A surface that mixes hydrophobic side chains with charges of both signs poses a double problem: a binder must cover the nonpolar patches without stranding a charge away from water or a partner. The target here offers such a surface. It is a LuxR-family transcriptional regulator from Kutzneria sp., annotated as a maltose regulon positive regulatory protein, and the sequence may be one domain of it.

Target: MLDVGAARTAPCHDPAKPSVPRTPLEELSEREDEIARLVARGLTNRQVATHLGISPHTVNFHLRRIFRKLSITTRVRLGHLIAQVDSEHGTPVSR

Starting nanobody (VHH): QVQLQESGGGLVQAGGSLRLSCAASGNTSSINYVGWYRQAPGKEREFVAGIRGGWTLYADSVKGRFTISRDNAKNTVYLQMNSLKPEDTAVYYCAARARGEDDRYWGQGTQVTVSS

Backbone model:
């Protein structure tokens, strides 16, 4: 962070900060990450709720936020996204 | 509040290997994401690899050649770069994001040069 020479009352952007899009790893909160991983493993909302000690309504609230953040609309797509990330960890897998 | 220092860059021949390190200091307890980025002269900075809670992501151009890993005891994230190509030549930056913050902290960068 650099602010050269002058006080600013409302800086709109900082040219020293590169504009690199966020990755999927940066979009989810800690709770959203936990929920997304469980859903990708095939758990229902009720099972996720039981696992995390929260209500199924709360799980659904977080899932709607997850879908919006990742620009997806289905649980199947979420599973494919998470599985793709895990399979790219550098461990040799089937070709 | 968070300082990041990259190291491990240098000159290497194509096909060779390097390991980059990103050491974090300061208020590091809330850091939940670390990523490696690179910028070649005249180009935009681009994502290379990221890690969050054991979850990793790689750019297509480095899949199978680069591996990101974390040593929590040392507050250090590594990028193992194998099978290097001249196209990998760039300044490599690490970046970190703390829980609840919108902006990334950035290191100052380390030069990687791959000669043909």

Every structure and binding outcome below comes from computation rather than measurement. Numbering runs sequentially along each chain, not by an antibody scheme, and all mutations are in the binder. The starting nanobody, which has no reliably modelled pose, is the first working design.

## Step 1: positions 52 and 57

R to Y at position 52 with L to V at position 57 is predicted to be deleterious. These CDR2 mutations remove a positive charge and shorten a hydrophobic side chain. Neither design docks convincingly, so contacts cannot explain the difference. Both mutations are dropped.

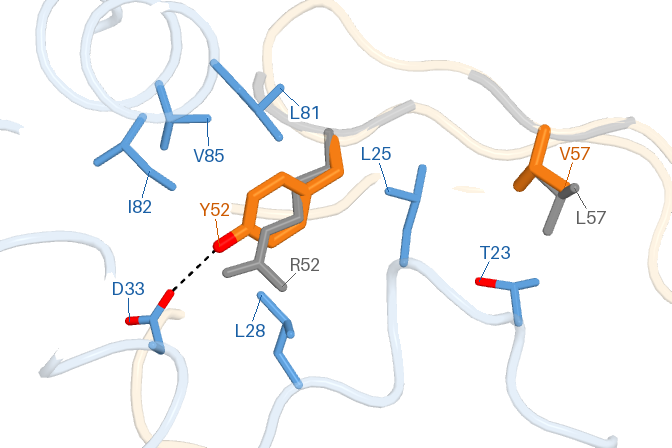
R to Y at 52 and L to V at 57 near target L25, D33 and L81, with old side chains gray, new ones orange and target residues blue. These views use one predicted model apiece and draw its polar contacts as dashes; the text follows the consensus of the predictions, so the two can differ.

## Step 2: position 57

With L to K at position 57, predicted binding is weaker. A charged side chain replaces a hydrophobic one, but there is still no dependable pose to interpret. Leucine stays.

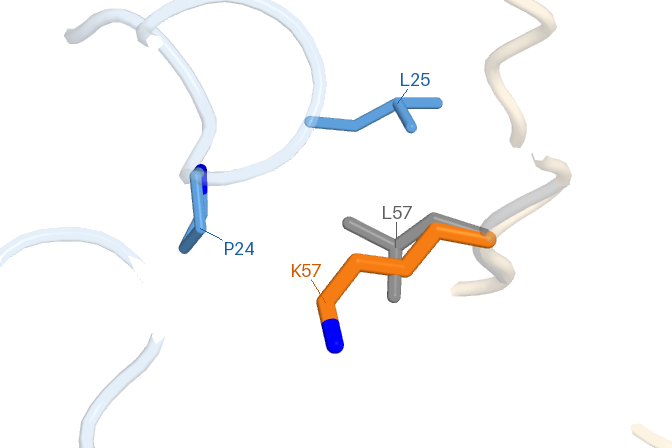
L to K at 57, with target P24 and L25.

## Step 3: positions 33, 56 and 57

Y to I at position 33, T to Q at position 56 and L to I at position 57 together reduce predicted binding. This variant of CDR1 and CDR2 also lacks a settled pose, leaving the cause unknown, and is discarded.

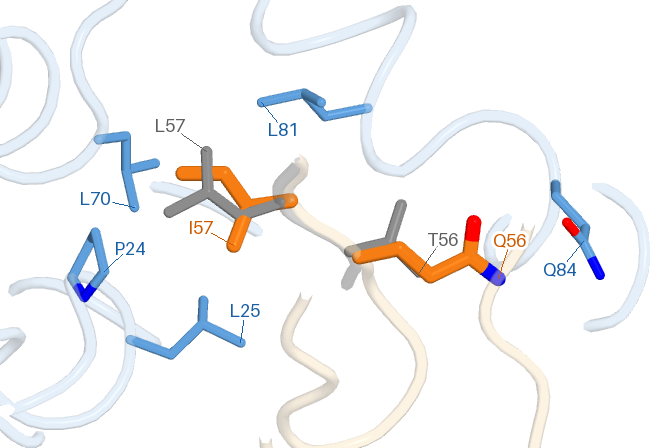
T to Q at 56 and L to I at 57, with target P24, L25, L81 and Q84.

## Step 4: position 55

W to L at position 55 makes predicted binding much stronger. A credible pose appears, with this CDR2 leucine resting against target L25. Leucine keeps the position hydrophobic with far less bulk, which may let the loop settle where tryptophan does not fit. This becomes the working design.

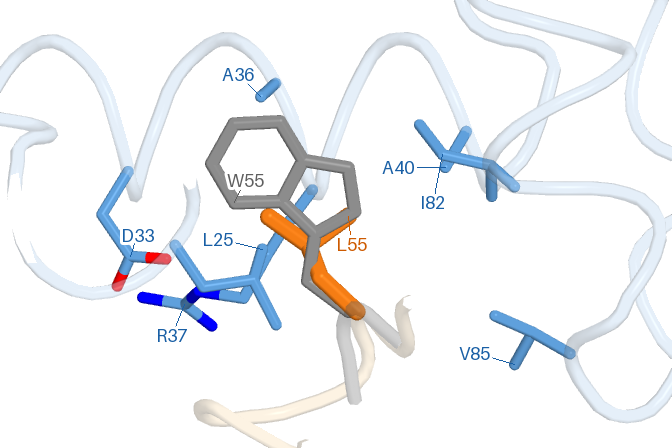
W to L at 55, with target L25, A36, R37 and I82.

## Step 5: positions 53, 58 and 97

Combining G to D at position 53, Y to W at position 58 and R to G at position 97 lowers predicted affinity sharply. In the working design, G53 and Y58 only graze target R37 and Q84, respectively, while R97 in CDR3 lies against target R22 and forms a salt bridge with E26. The variant has no reliable pose. Losing that bridge is a plausible cause, though the mutations cannot be separated. None is kept.

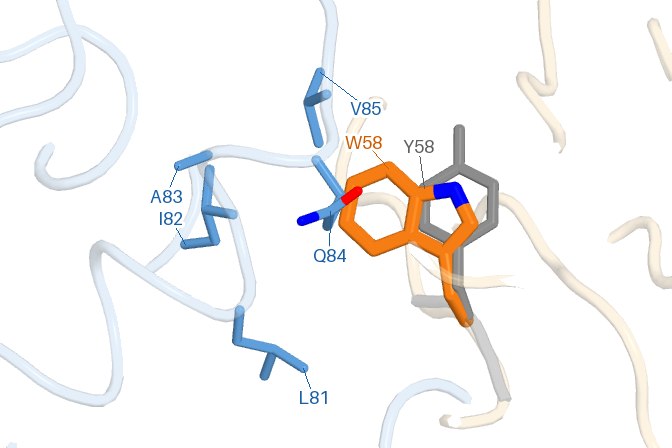
Y to W at 58, with target A83, Q84 and V85.

## Step 6: position 58

Y to Q at position 58 is predicted to be neutral. The tyrosine's faint contact with target Q84 disappears, the glutamine finds no lasting partner, and the pose shifts. The aromatic ring seems to contribute little, and the working design stands.

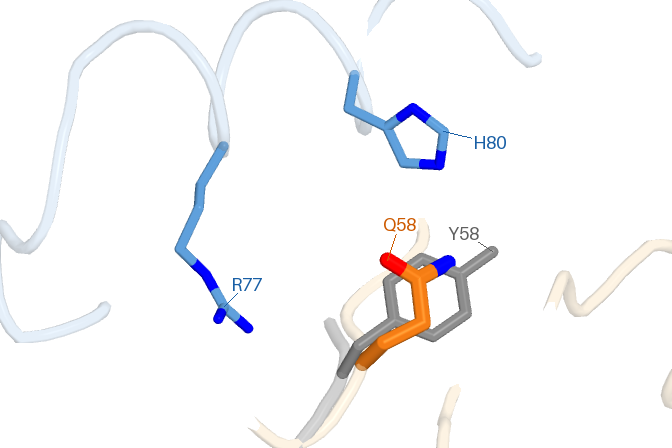
Y to Q at 58, with target R77 and H80.

## Step 7: positions 33, 53 and 57

With Y to N at position 33, G to E at position 53 and L to Y at position 57, the nanobody is predicted to bind far worse. Before the change, Y33 lies against target L25 and E26, and L57 nestles among P24, L25 and L81. Afterwards, the pose is uncertain. Shrinking one packing residue and enlarging another could spoil this hydrophobic fit, although the new charge at 53 may also matter. The set is rejected.

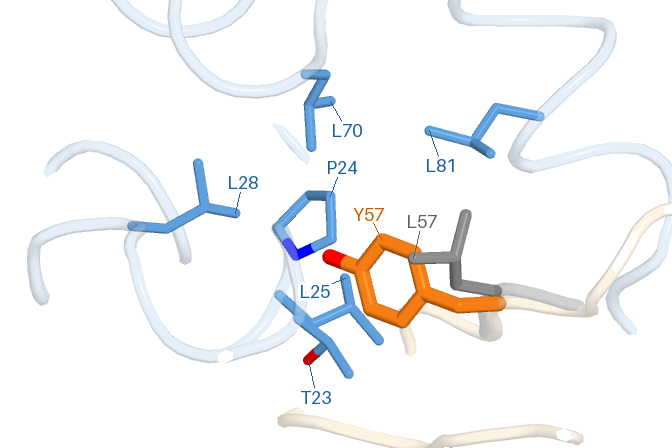
L to Y at 57, with target P24, L25 and L81.

## Step 8: positions 29, 34 and 53

S to D at position 29, V to Y at position 34 and G to R at position 53 leave predicted binding essentially unchanged. The CDR1 positions make no persistent target contact before or after. R53 gains salt bridges with target E30 and D33 but also approaches the positive R37, so attraction and repulsion may offset each other. These mutations are not carried forward.

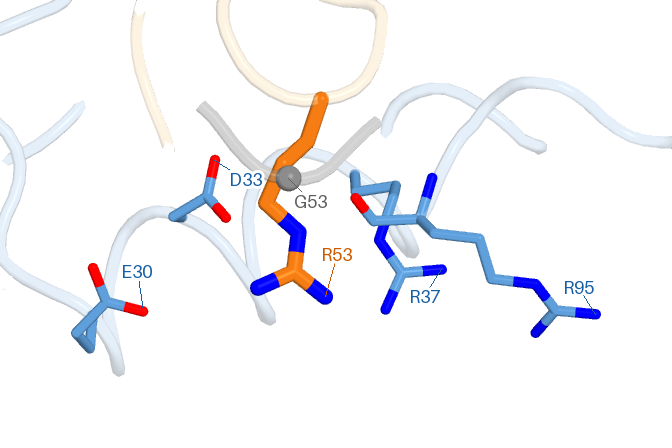
G to R at 53, with target E30, D33 and R37.

## Step 9: positions 51 and 104

Predicted binding is greatly reduced by I to D at position 51 with R to T at position 104. I51 in CDR2 only brushes target L25, but R104 in CDR3 hydrogen-bonds to the backbone of V20 and P21 and pairs with E26. The variant no longer docks convincingly. Threonine is probably too short to reach those partners, and a charge at 51 may disturb the nanobody's own packing. Both are dropped.

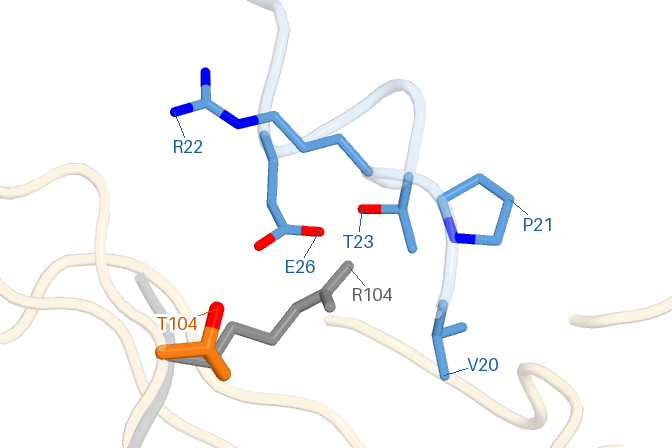
R to T at 104, with target V20, P21 and E26.

## Step 10: positions 51 and 52

I to K at position 51 with R to Y at position 52 is predicted to be strongly deleterious. R52 normally lies along target L25, L28 and D33, hydrogen-bonds to the backbone of both leucines and forms a salt bridge with D33. Tyrosine cannot supply that combination of reach and charge, which may explain why the pose dissolves, though a charge at 51 is again a suspect. The working design stays.

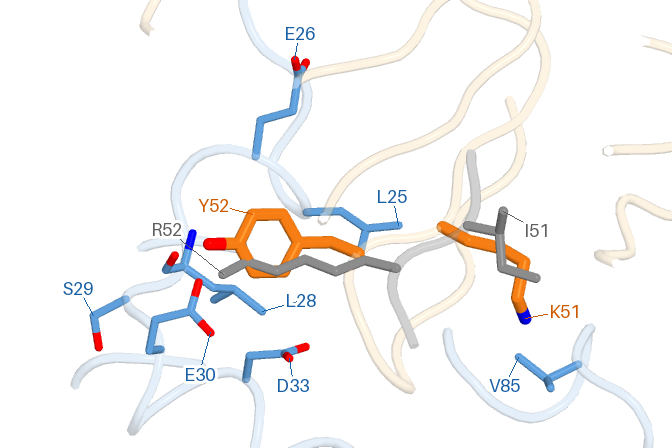
I to K at 51 and R to Y at 52, with target L25, L28 and D33.

## Step 11: positions 33, 51 and 57

Y to L at position 33, I to R at position 51 and L to F at position 57 give much weaker predicted binding. All three original residues touch target L25, I51 only lightly, and the variant has no trustworthy pose. Staying hydrophobic at 33 and 57 may not be enough if the shapes differ, or the arginine may be responsible. None is retained.

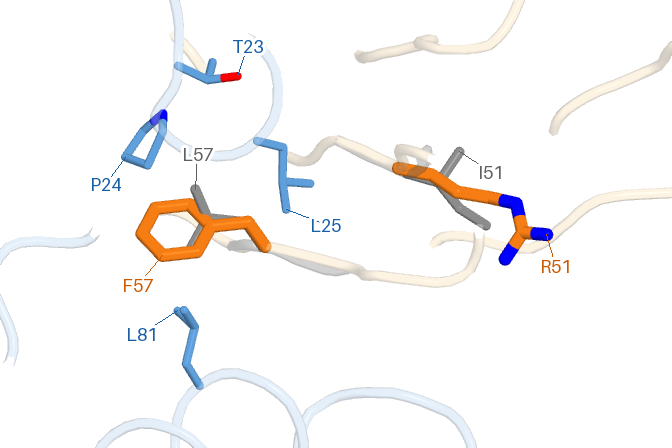
I to R at 51 and L to F at 57, with target P24, L25 and L81.

## Step 12: positions 33 and 104

After Y to F at position 33 and R to A at position 104, predicted affinity is far lower. Phenylalanine preserves the ring that meets target L25 and E26, whereas alanine removes the side chain that reaches V20, P21 and E26. Truncating 104 looks the likelier reason for the lost pose, but a role for the tyrosine hydroxyl is not excluded. The pair is discarded.

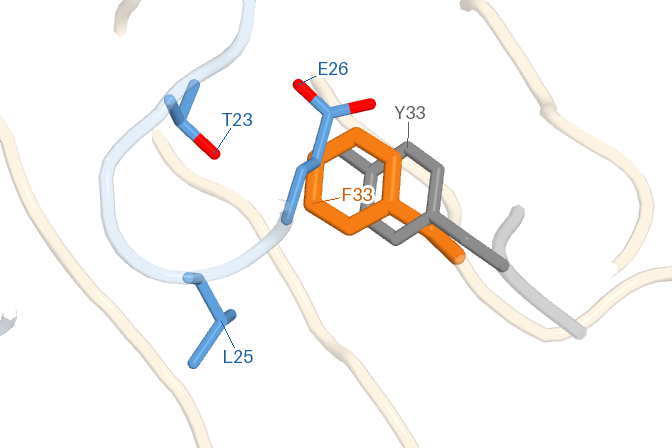
Y to F at 33, with target T23, L25 and E26.

## Step 13: positions 53 and 54

G to D at position 53 with G to V at position 54 greatly improves predicted binding. The glycines offer only glancing contacts, both with target R37 and G54 also with V85. In the shifted pose, D53 forms a salt bridge with R37, despite lying near the negative D33. V54 rests against A36, R37 and A40, and its backbone hydrogen-bonds to that of A83 in a target strand.

Side chains here seem to fill space that glycine leaves empty, though neither mutation is tested alone. The aspartate also appears in step 5, a reminder that a combination's outcome need not apply to each member. Both mutations join the working design.

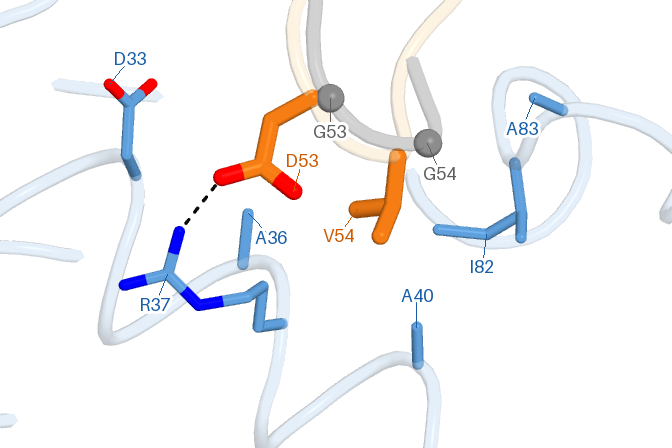
G to D at 53 and G to V at 54, with target D33, A36, R37 and A83.

## Step 14: positions 56, 98 and 104

T to A at position 56, A to L at position 98 and R to Y at position 104 are together predicted to be beneficial. A56 keeps the backbone hydrogen bond to target L81 but loses threonine's side-chain bond to L81 and its contact with A83. Position 98 makes no steady contact either way. Y104 gives up arginine's salt bridge and its bonds to the target backbone, instead lying against V20 and E26 and hydrogen-bonding to E26.

Elsewhere, binder Y33, I51 and D53 gain contacts with target T23, A83 and D33, respectively, while R52 loses its bond to L25 and V54 leaves A40. Tyrosine's blend of nonpolar surface and a hydroxyl may suit its neighbors, but the credit belongs to the set. All three are carried forward.

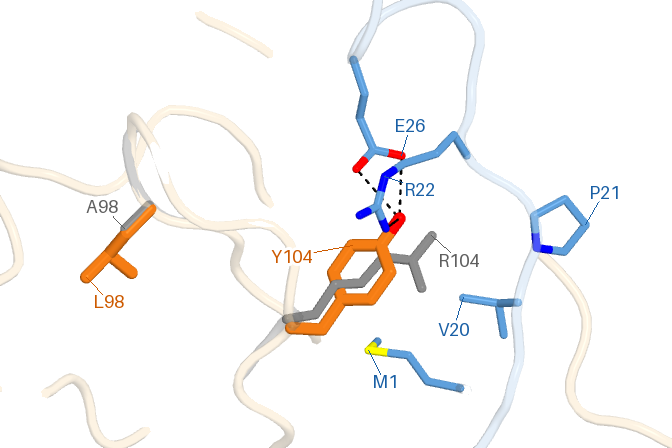
A to L at 98 and R to Y at 104, with target V20, P21 and E26.

## Step 15: position 97

The variant with R to Y at position 97 is predicted to bind worse. Arginine lies against target R22 and E26 and forms a salt bridge with E26; tyrosine holds no stable contact. Binder Y33, D102 and Y104 also lose contacts, while R52 and V54 regain theirs. The bridge and packing apparently outweigh any repulsion from R22, so R97 stays.

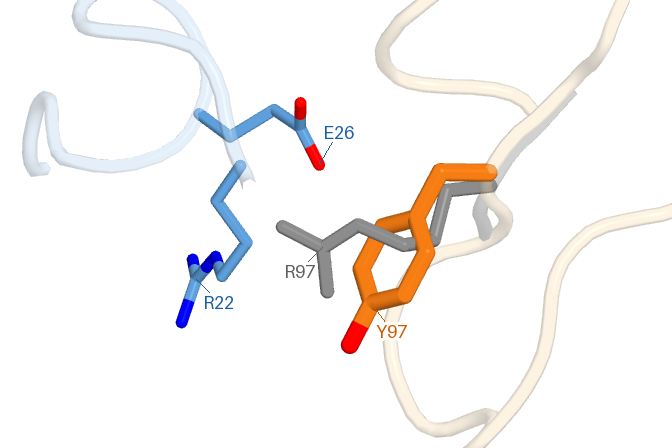
R to Y at 97, with target R22 and E26.

## Step 16: position 33

Y to P at position 33 sharply reduces predicted binding. The tyrosine lies against target T23 and E26, and with proline no reliable pose remains. Proline removes the aromatic surface and constrains the backbone, and either effect could be responsible. Y33 is retained.

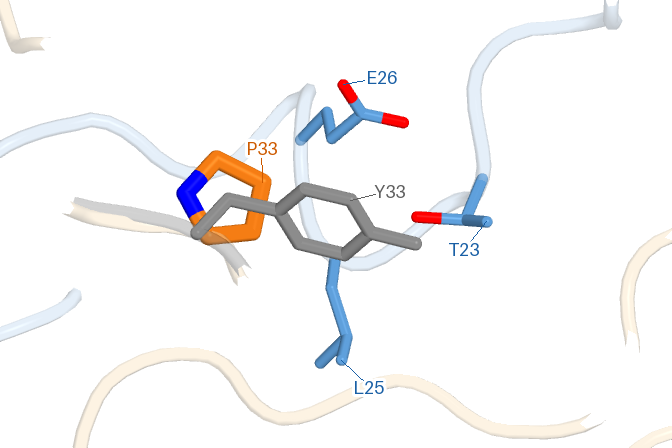
Y to P at 33, with target T23, L25 and E26.

## Step 17: positions 53 and 104

Predicted affinity is lower with D to G at position 53 and Y to H at position 104. Glycine forfeits the salt bridge to target R37 and only skims D33 and V85. Histidine keeps the contact and hydrogen bond with E26 but misses V20. Other contacts rearrange: binder W106 gains target K17 and P18, for example, while L55 loses I82. Either mutated position could account for the decline, and neither change is kept.

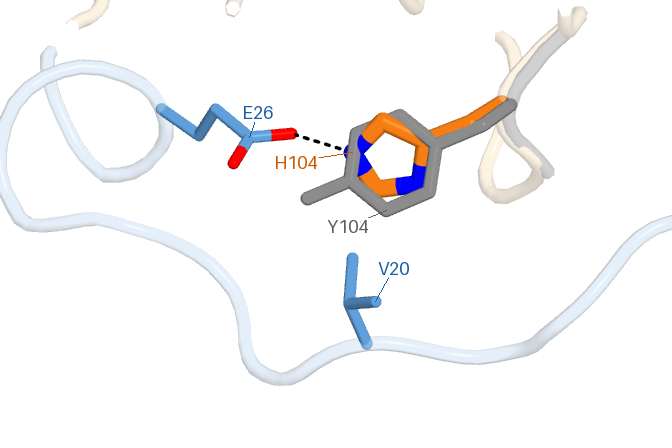
Y to H at 104, with target V20 and E26.

## Step 18: positions 102 and 104

D to P at position 102 with Y to W at position 104 weakens predicted binding. The backbone hydrogen bond from D102 to target R22 disappears, as does binder R97's packing against R22. Tryptophan still covers V20 but no longer engages E26. The loss of these polar links from CDR3 may explain the result, and both mutations are dropped.

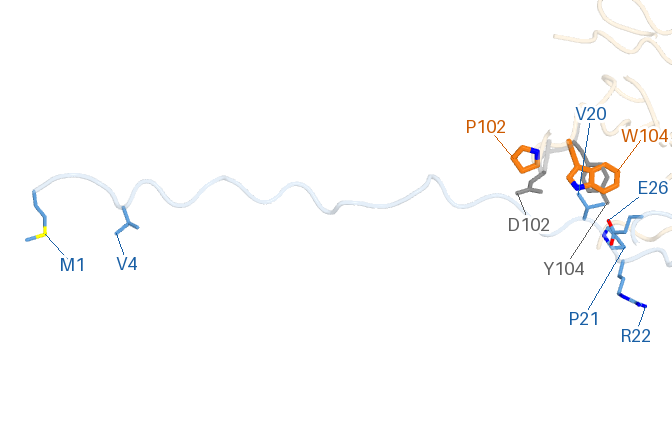
D to P at 102 and Y to W at 104, with target V20, R22 and E26.

## What this target wants

The best design comes from step 14 and is predicted to bind far better than the start, with a confidently modelled interface. It carries D53, V54, L55, A56, L98 and Y104.

Final nanobody: QVQLQESGGGLVQAGGSLRLSCAASGNTSSINYVGWYRQAPGKEREFVAGIRDVLALYADSVKGRFTISRDNAKNTVYLQMNSLKPEDTAVYYCAARLRGEDDYYWGQGTQVTVSS

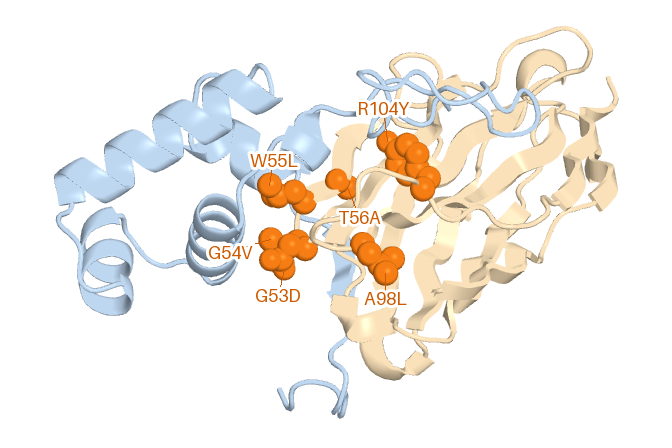
The final complex, with the target pale blue, the binder pale orange and side chains that differ from the start as orange spheres.

The predictions favor a CDR2 with medium-sized aliphatic side chains: V54 against target A36 and R37, L55 now among A36, L78, L81 and I82, and L57 against P24, L25 and L81. Beside them, they favor charges with opposite partners, binder R52 with target D33 and binder D53 with target R37. Binder R70 and N72 in the framework add backbone hydrogen bonds to the target strand containing Q84 and D86, though these positions are untested.

Around target E26, the predictions favor tyrosine at binder position 33, arginine at 97, and at 104 a side chain such as tyrosine that can both cover V20 and hydrogen-bond to E26.

They argue against tryptophan at 55, proline at 33 and giving up the arginine at 97. Less certainly, because the evidence comes from combined mutations, they also disfavor a charge at 51, tyrosine at 52, aromatic rings at 57 and short side chains at 104.